# A nanobody against a Planctomycetia acylphosphatase

The target is an acylphosphatase from Planctomycetia: MNMSEKIRVKAIYNGTVQGVGFRATTAMLAENAGVTGTVRNLPDGSVELVAEGWPGDVDAYLDRIAEQLRHRIDTVDLRRGPATDEFDRFRIAY

The starting nanobody, numbered sequentially along its chain: EVQLVESGGGLVQPGGSLRLSCTTSTSILLAEKAGWYRQAPGKQRELVASINPNGKLKYADSMKGRFTISRDNARNTVFLEMNNLTTEDTAVYYCNAFIWISEDRGRLYWGQGTQVTVSS

A model of the two together, with the target as the first chain:
């Protein structure tokens, strides 16, 4: 592929992920990571992360999350696709 | 239906060695991130070792080079060599792997665990 496009990932994390600083950690890791998007708690106890950016930036961001938080994560369901460009920054959503 | 199956656990005397294996039930390569964790009774699950897609390795500090993670992509298998075992290494050992199950979907899988008991 001679053209690079930004991607979007949506990851659902299950485990001991709410009430433990998970969202704050993911938001901190997003600073200077080249990603936009959101992280929020879902009513079923999981955490939803949406991140957009260049593929290398998004992959590095997800790796840093896994490195710091893998011990709290029981499952991850991740979907990947083209970016929508709907975000201007990374925010914690409620 | 991806499954991870650990094997190679058992009873060993202090100072002994074991080799753990983690094999997927599918032909999907374990080329993504994979790792070994352990959980002793009453303790939290902790990292033992992991291997990235690019081959970079990480070990928990307490393993002191006694443990080695490796993989054989042709056999869809991840190994943990454990040497100079002590009673503090007694735990259930779990493998995990993040696997792309299609081009746009990935999941983290854990195995069921294999018991390692170090006792004289």
């Amino acid at each position: 592929m001679n053209m690079s496009e930004k991607i979007r990932v949506k990851a659902i994390y299950n485990g001991t992920v709410q009430g433990v600083g998970f969202r704050a950690t993911t938001a901190m890791l997003a600073e200077n990571a080249g990603v936009t998007g959101t992280v929020r708690n879902l009513p079923d106890g999981s955490v939803e992360l949406v991140a957009e950016g260049w593929p290398g930036d998004v992959d590095a961001y997800l790796d840093r999350i896994a490195e710091q938080l893998r011990h709290r994560i029981d499952t991850v369901d991740l979907r990947r696709g083209p970016a929508t460009d709907e975000f201007d920054r990374f925010r914690i959503a409620y | 239906e991806v499954q991870l199956v650990e094997s190679g656990g058992g009873l060993v005397q202090p100072g002994g060695s074991l080799r753990l294996s983690c094999t997927t039930s599918t032909s999907i390569l374990l080329a993504e991130k994979a790792g070994w964790y352990r959980q002793a009774p009453g303790k939290q699950r902790e990292l033992v070792a992991s291997i990235n897609p690019n081959g970079k390795l990480k070990y928990a500090d307490s393993m002191k080079g006694r443990f080695t993670i490796s993989r054989d992509n042709a056999r869809n298998t991840v190994f943990l060599e454990m040497n100079n075992l002590t009673t503090e290494d007694t735990a259930v050992y779990y493998c995990n792997a993040f696997i792309w199950i299609s081009e746009d979907r990935g999941r983290l899988y854990w195995g069921q665990g294999t018991q390692v008991t170090v006792s004289s």

All structures and outcomes here are computed predictions, and none has been measured.

## CDR3 and the target strand

For the R105F candidate, predicted affinity holds steady, so the starting design remains the incumbent. R105, in the binder's CDR3, forms a salt bridge with target D77 but also lies against the like-charged target R79. Phenylalanine packs on target D77, L78 and R79, and plausibly gives up an attraction and a repulsion that roughly cancel.

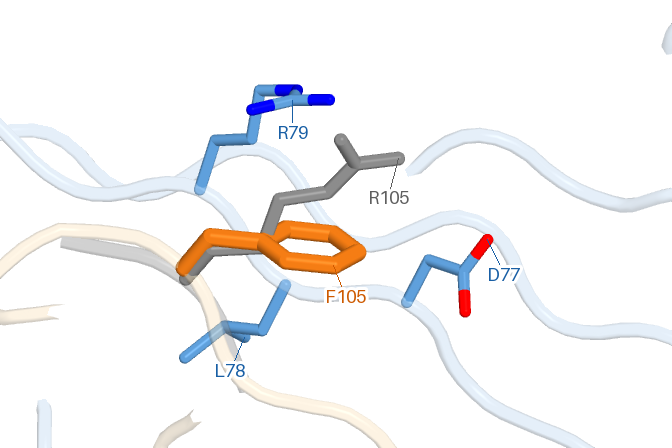
R105F beside target D77, L78 and R79, with the old side chain gray, the new one orange and target residues blue. Throughout, dashed lines are the polar contacts of just the one model drawn; only those that persist from model to model count as bonds in the text.

In the modelled complex, D104E+R105K binds far less favorably than the incumbent. Both substitutions preserve charge, yet no reliable pose emerges. The incumbent's D104 pairs backbone to backbone with target R80, which glutamate could also do, so the contacts do not explain the loss.

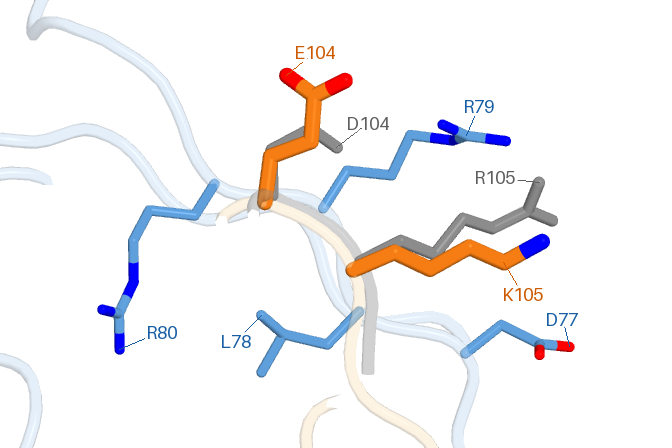
D104E and R105K near target D77, L78, R79 and R80.

With F98S+L108D in place, the binder is predicted to underperform the incumbent badly, and its placement becomes uncertain. In the incumbent's CDR3, F98 rests on target L78, while L108 lies against target R70 and V76 and shares a backbone hydrogen bond with the valine. Smaller, polar side chains probably cover this greasy surface poorly.

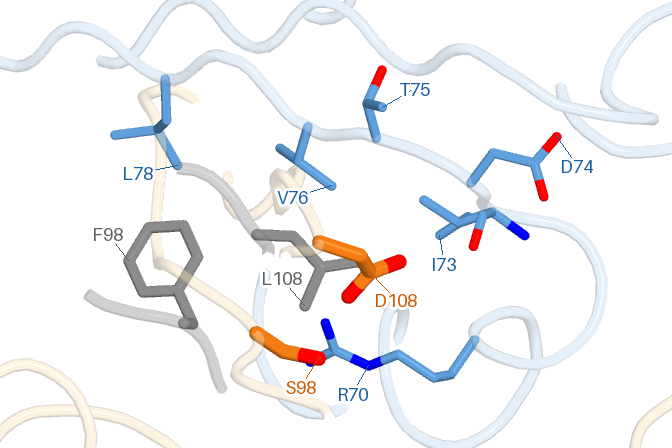
F98S and L108D laid onto the earlier pose, with target R70, V76 and L78.

## CDR1 and the flanks of CDR3

Computed affinity following K33R+R107D decreases sharply, with no dependable pose. The binder's K33, in CDR1, only grazes the target helix at D63, A66 and R70, whereas its R107 forms a salt bridge with target D77. Setting an aspartate against that carboxylate is a likely problem, though neither substitution is tested alone.

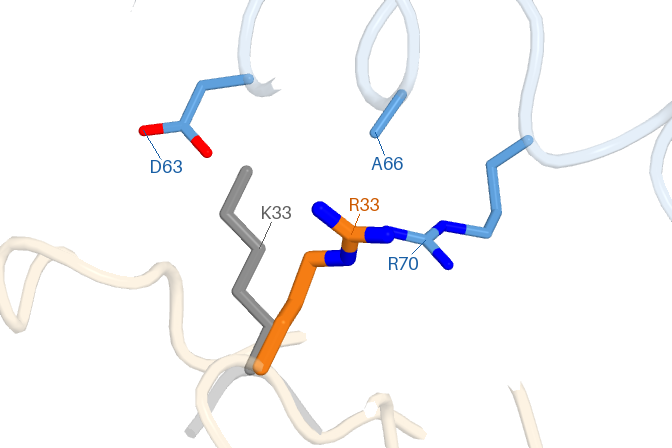
K33R near target D63, A66 and R70.

For L108N, the predicted result is a large loss relative to the incumbent, and the binder no longer docks convincingly. Asparagine is close to leucine in size but polar. In this arrangement of the loop, its amide is probably a poor replacement for hydrocarbon against target V76 and R70.

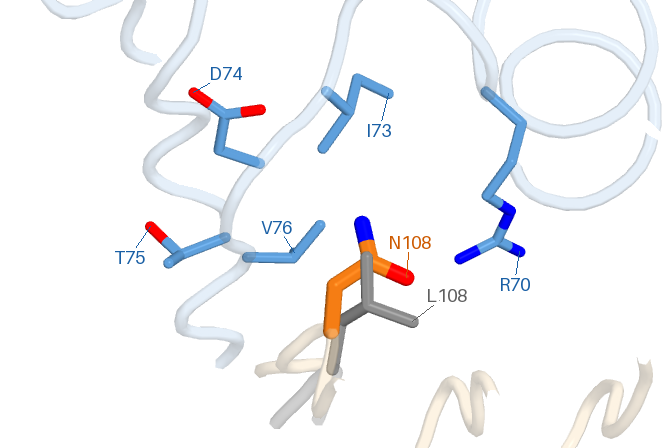
L108N laid onto the earlier pose, beside target R70, I73 and V76.

For F98Y+R105A, modelled affinity declines steeply and the pose is unresolved. Tyrosine adds a hydroxyl to the ring that meets target L78, and alanine gives up both the salt bridge to target D77 and the packing on target R79. Since R105F is tolerated, the lost charge alone seems an unlikely cause.

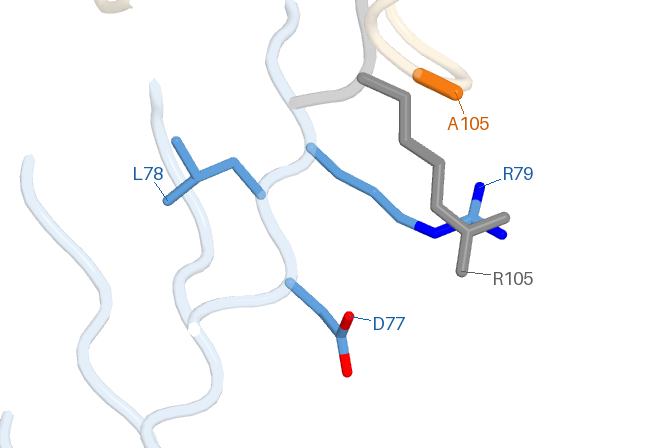
R105A near target D77, L78 and R79.

In the prediction, F98W binds much less favorably than the incumbent and finds no settled position. Tryptophan is still aromatic, so the site beside target L78 appears sensitive to the ring's size or shape.

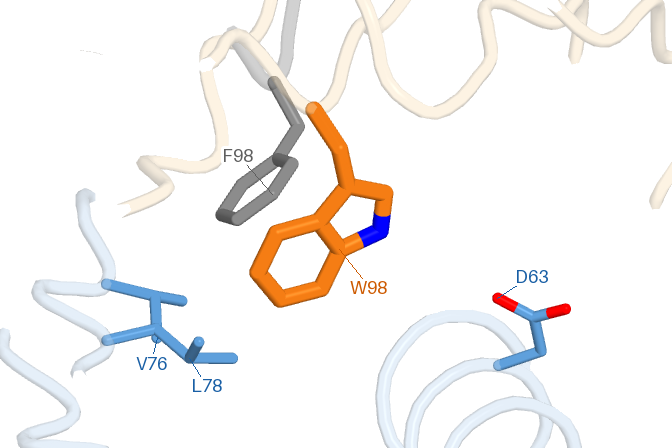
F98W with target D63, V76 and L78.

## The middle of CDR3

With K33I+R105F+G106Y, the modelled binder falls far short of the incumbent and cannot be placed with confidence. The incumbent's G106 makes a backbone hydrogen bond with target L78, and a tyrosine there adds considerable bulk. R105F is neutral by itself, but the effects of that bulk and of the lost CDR1 charge cannot be separated.

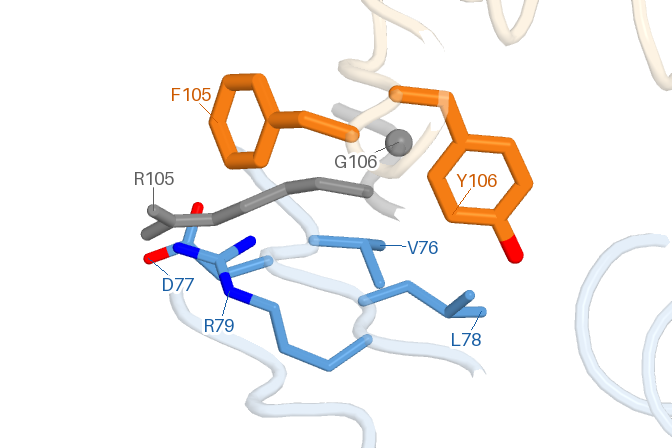
R105F and G106Y along target V76, D77, L78 and R79.

Predicted affinity after E103Y+G106W+L108S decreases greatly, leaving no trustworthy pose. The original residues hydrogen-bond along the target strand: E103 to R80, G106 to L78 and L108 to V76. Adding large rings while stripping away the leucine's packing may disturb that pairing.

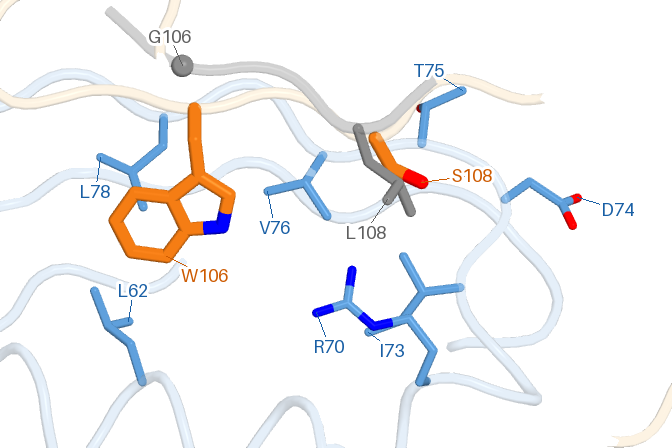
G106W and L108S laid onto the earlier pose, near target R70, V76 and L78.

For N96G+D104S+R107G, the computed result is a heavy loss, with the docking left in doubt. The binder's N96 merely brushes target R70 and its D104 binds through the backbone, so the clearest casualty is R107's salt bridge to target D77. The new glycines may also loosen CDR3.

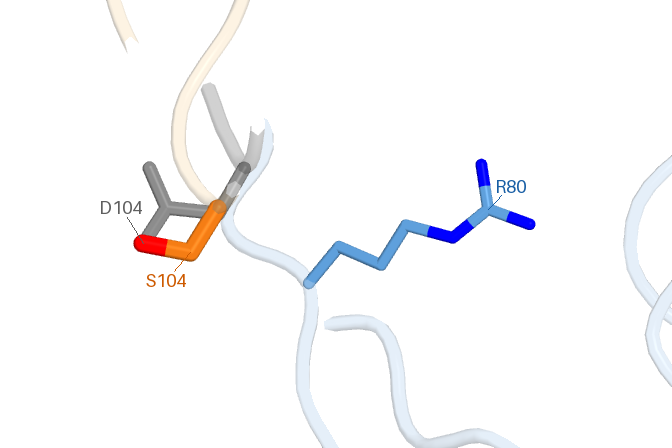
D104S beside target R80.

For W100E+E103Y, predicted affinity drops a long way and no clear pose is found. The binder's W100 lies across target L78 and R80, next to the hydrogen bond from its E103 to R80. Glutamate might suit the arginine, but it can hardly replace an indole over the leucine.

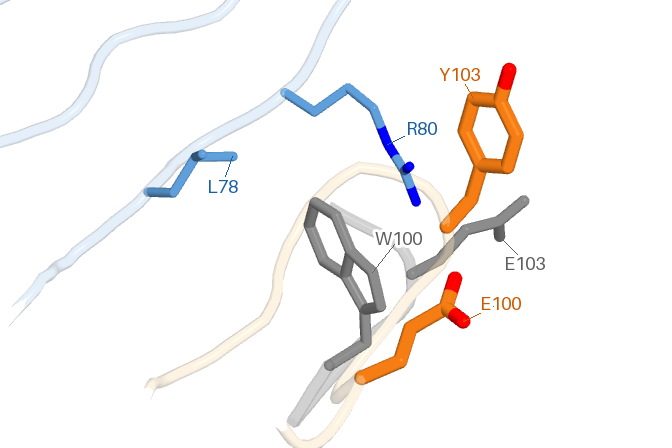
W100E and E103Y laid onto the earlier pose, with target L78 and R80.

In the modelled complex, G106Y+L108N binds more favorably than the incumbent and takes its place. The pose shifts, and CDR3 slides two residues along the target strand. The backbone of binder position 106 now pairs with target V76 instead of L78, and the tyrosine packs on both. The binder's N108 pairs with target D74 instead of V76, and also hydrogen-bonds to the backbone of target R70 and I73.

Elsewhere, the binder's Y37 and N96 gain hydrogen bonds to target R70. Its R45 loses a salt bridge to target D74, its F98 leaves target L78, and its W100 leaves target R80. Each substitution has already appeared in a much weaker prediction, L108N on its own, so they seem to depend on each other. Tyrosine probably takes over the hydrophobic job at target V76, freeing asparagine to meet polar backbone.

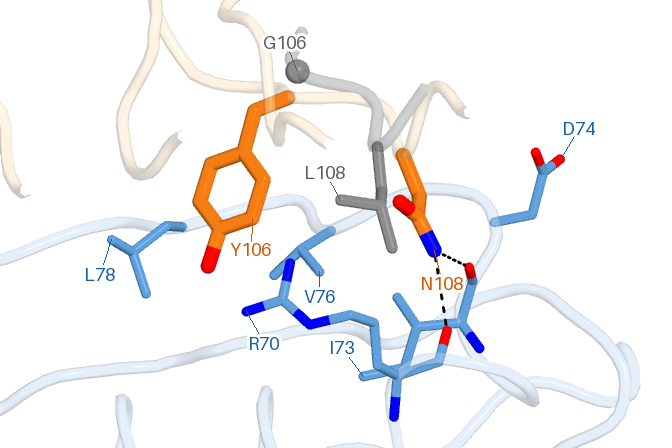
G106Y and L108N with target R70, I73, D74, V76 and L78, the old binder laid onto the new pose.

With D104N, the binder is predicted to outperform the incumbent, and the substitution is carried forward. In the shifted pose, the binder's D104 pairs with the backbone of target L78, packs on target R79 and forms a salt bridge with it. Asparagine keeps everything but the salt bridge. That charge is evidently dispensable, though the contacts do not explain the gain.

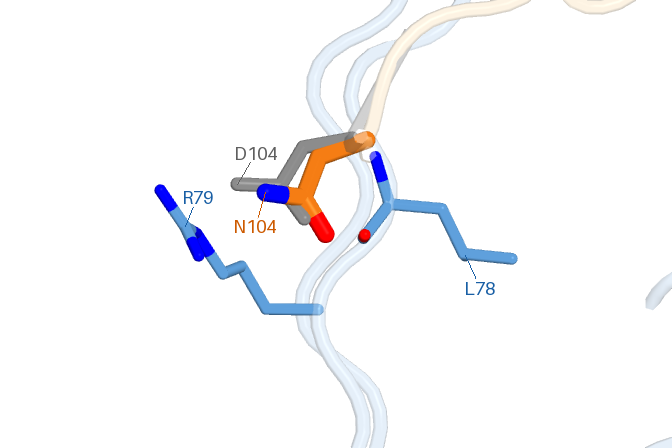
D104N beside target L78 and R79.

## Side chains facing the helix and strand

Computed affinity following W100Q+E103P decreases relative to the incumbent. Glutamine loses the tryptophan's packing on target L78, while binder position 103 makes no lasting contact as either residue. The binder's F98 also moves off target A66, R70 and I73 toward V76. Losing the indole is the more direct explanation, but proline could reshape the loop.

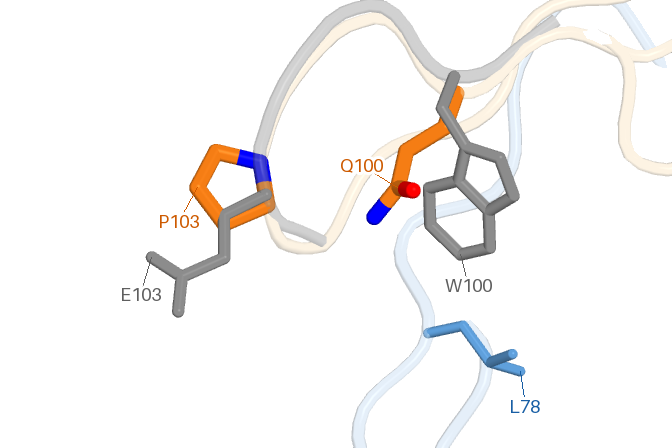
W100Q and E103P near target L78.

For R105F on the present incumbent, the predicted result is a loss. The binder's R105 now packs on target T75 and D77 and keeps its salt bridge to D77, with target R79 no longer close. Phenylalanine packs on target T75, V76 and D77 but cannot pair with the charge. The swap that was neutral earlier probably costs something now because there is no repulsion to relieve.

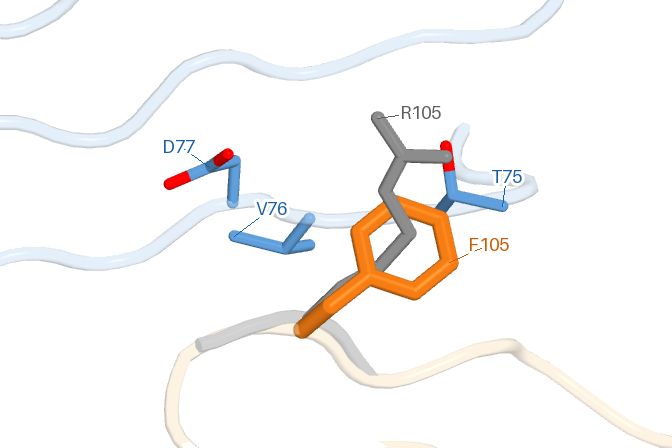
R105F against target T75, V76 and D77.

For K33I+F98Y+R105F, modelled affinity declines severely and the pose becomes unreliable. The incumbent's K33 now forms a salt bridge with target D63, and its F98 nestles against target A66, R70 and I73. This candidate removes the salt bridges to both target D63 and D77 and brings a hydroxyl to a largely nonpolar patch, any of which may contribute.

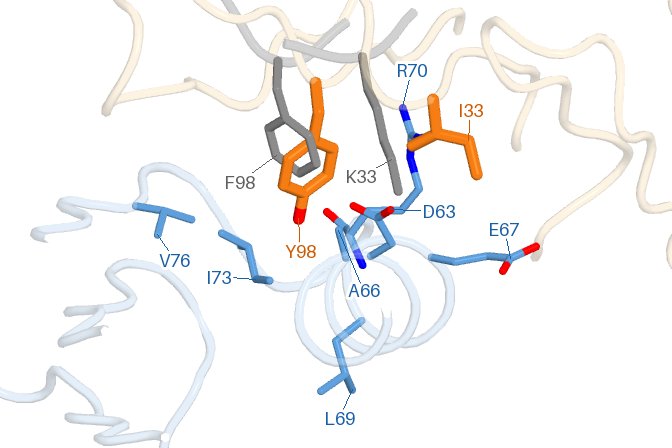
K33I and F98Y near target D63, A66, R70 and I73.

In the prediction, Y106F binds about as favorably as the incumbent, which keeps its tyrosine. Phenylalanine retains the backbone hydrogen bond and packing at target V76, and also touches target L78. The hydroxyl therefore appears to add little to the ring.

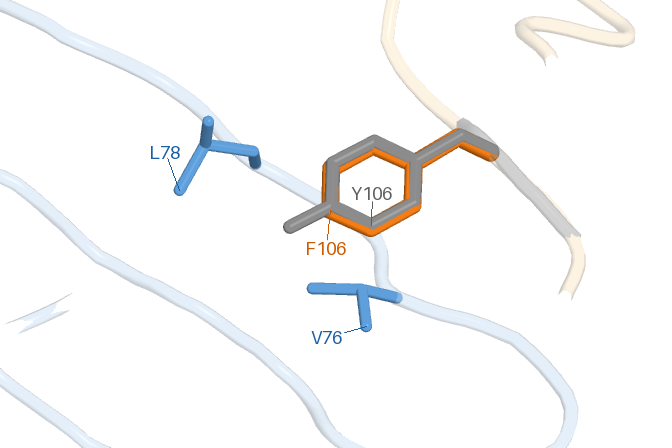
Y106F over target V76 and L78.

With K33G+E103P+R105Y, the binder is predicted to do far worse than the incumbent, with no credible pose. Once again, the positive partners for target D63 and D77 disappear together. That is a plausible cause, although glycine and proline may also alter the binder's loops.

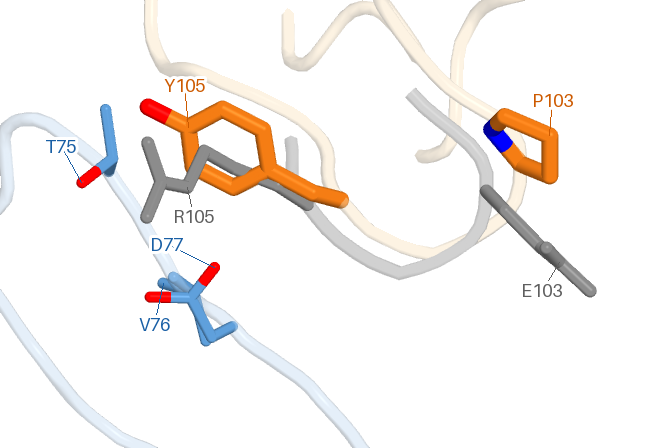
E103P and R105Y laid onto the earlier pose, near target T75, V76 and D77.

Predicted affinity following K56S+N104V+R107K increases, and this candidate becomes the incumbent. Binder position 56, in CDR2, stays out of steady contact. Valine keeps the backbone bond to target L78 and the packing on target R79, and lysine rests on target T75 as arginine did, while the binder's F98 loses touch with target A66. Valine's preference for extended backbone could help, but the contacts do not explain the gain and no single substitution can be credited.

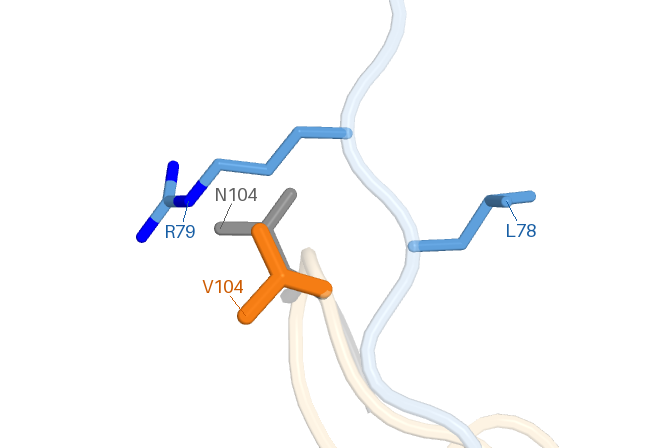
N104V beside target L78 and R79.

## The interface as a whole

The best design carries K56S+D104V+G106Y+R107K+L108N relative to the start. It is predicted to bind far better than the starting nanobody, with a moderately confident interface.

Its sequence is: EVQLVESGGGLVQPGGSLRLSCTTSTSILLAEKAGWYRQAPGKQRELVASINPNGSLKYADSMKGRFTISRDNARNTVFLEMNNLTTEDTAVYYCNAFIWISEVRYKNYWGQGTQVTVSS

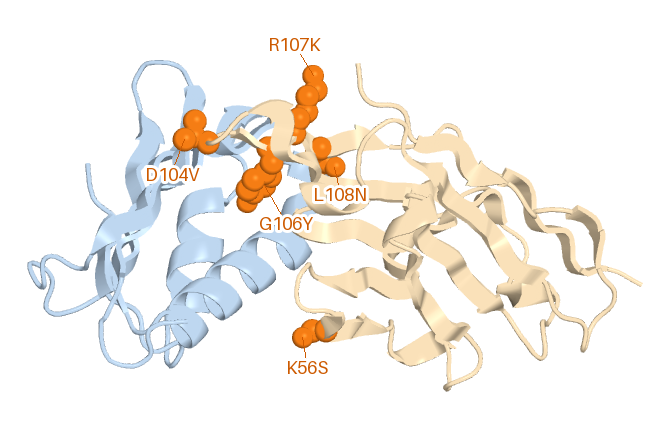
The final complex, with the target pale blue, the binder pale orange and side chains that differ from the start as orange spheres.

The predictions favor a CDR3 that runs along the target strand, with binder positions 104, 106 and 108 pairing through their backbones with target L78, V76 and D74. They favor an aromatic ring at 106, tyrosine or phenylalanine, over target V76 and L78, together with asparagine at 108 to reach the backbone of target R70 and I73. Binder position 104 does well uncharged, while arginine at 105 suits target D77, and W100 adds cover for target L78.

On the target helix, the favored design surrounds R70 with the binder's Y37, N96, F98 and W110, the first two supplying hydrogen bonds. The binder's K33 and N52 meet target D63, and its K58 lies on target E67.

The predictions disfavor replacing the binder's F98, even with tryptophan, and disfavor a polar residue at 108 without the ring at 106. Candidates that drop W100, or remove the charges of K33 and R105 together, also fare poorly, though always alongside other substitutions. These preferences depend on the pose, so they need rechecking whenever CDR3 shifts along the strand.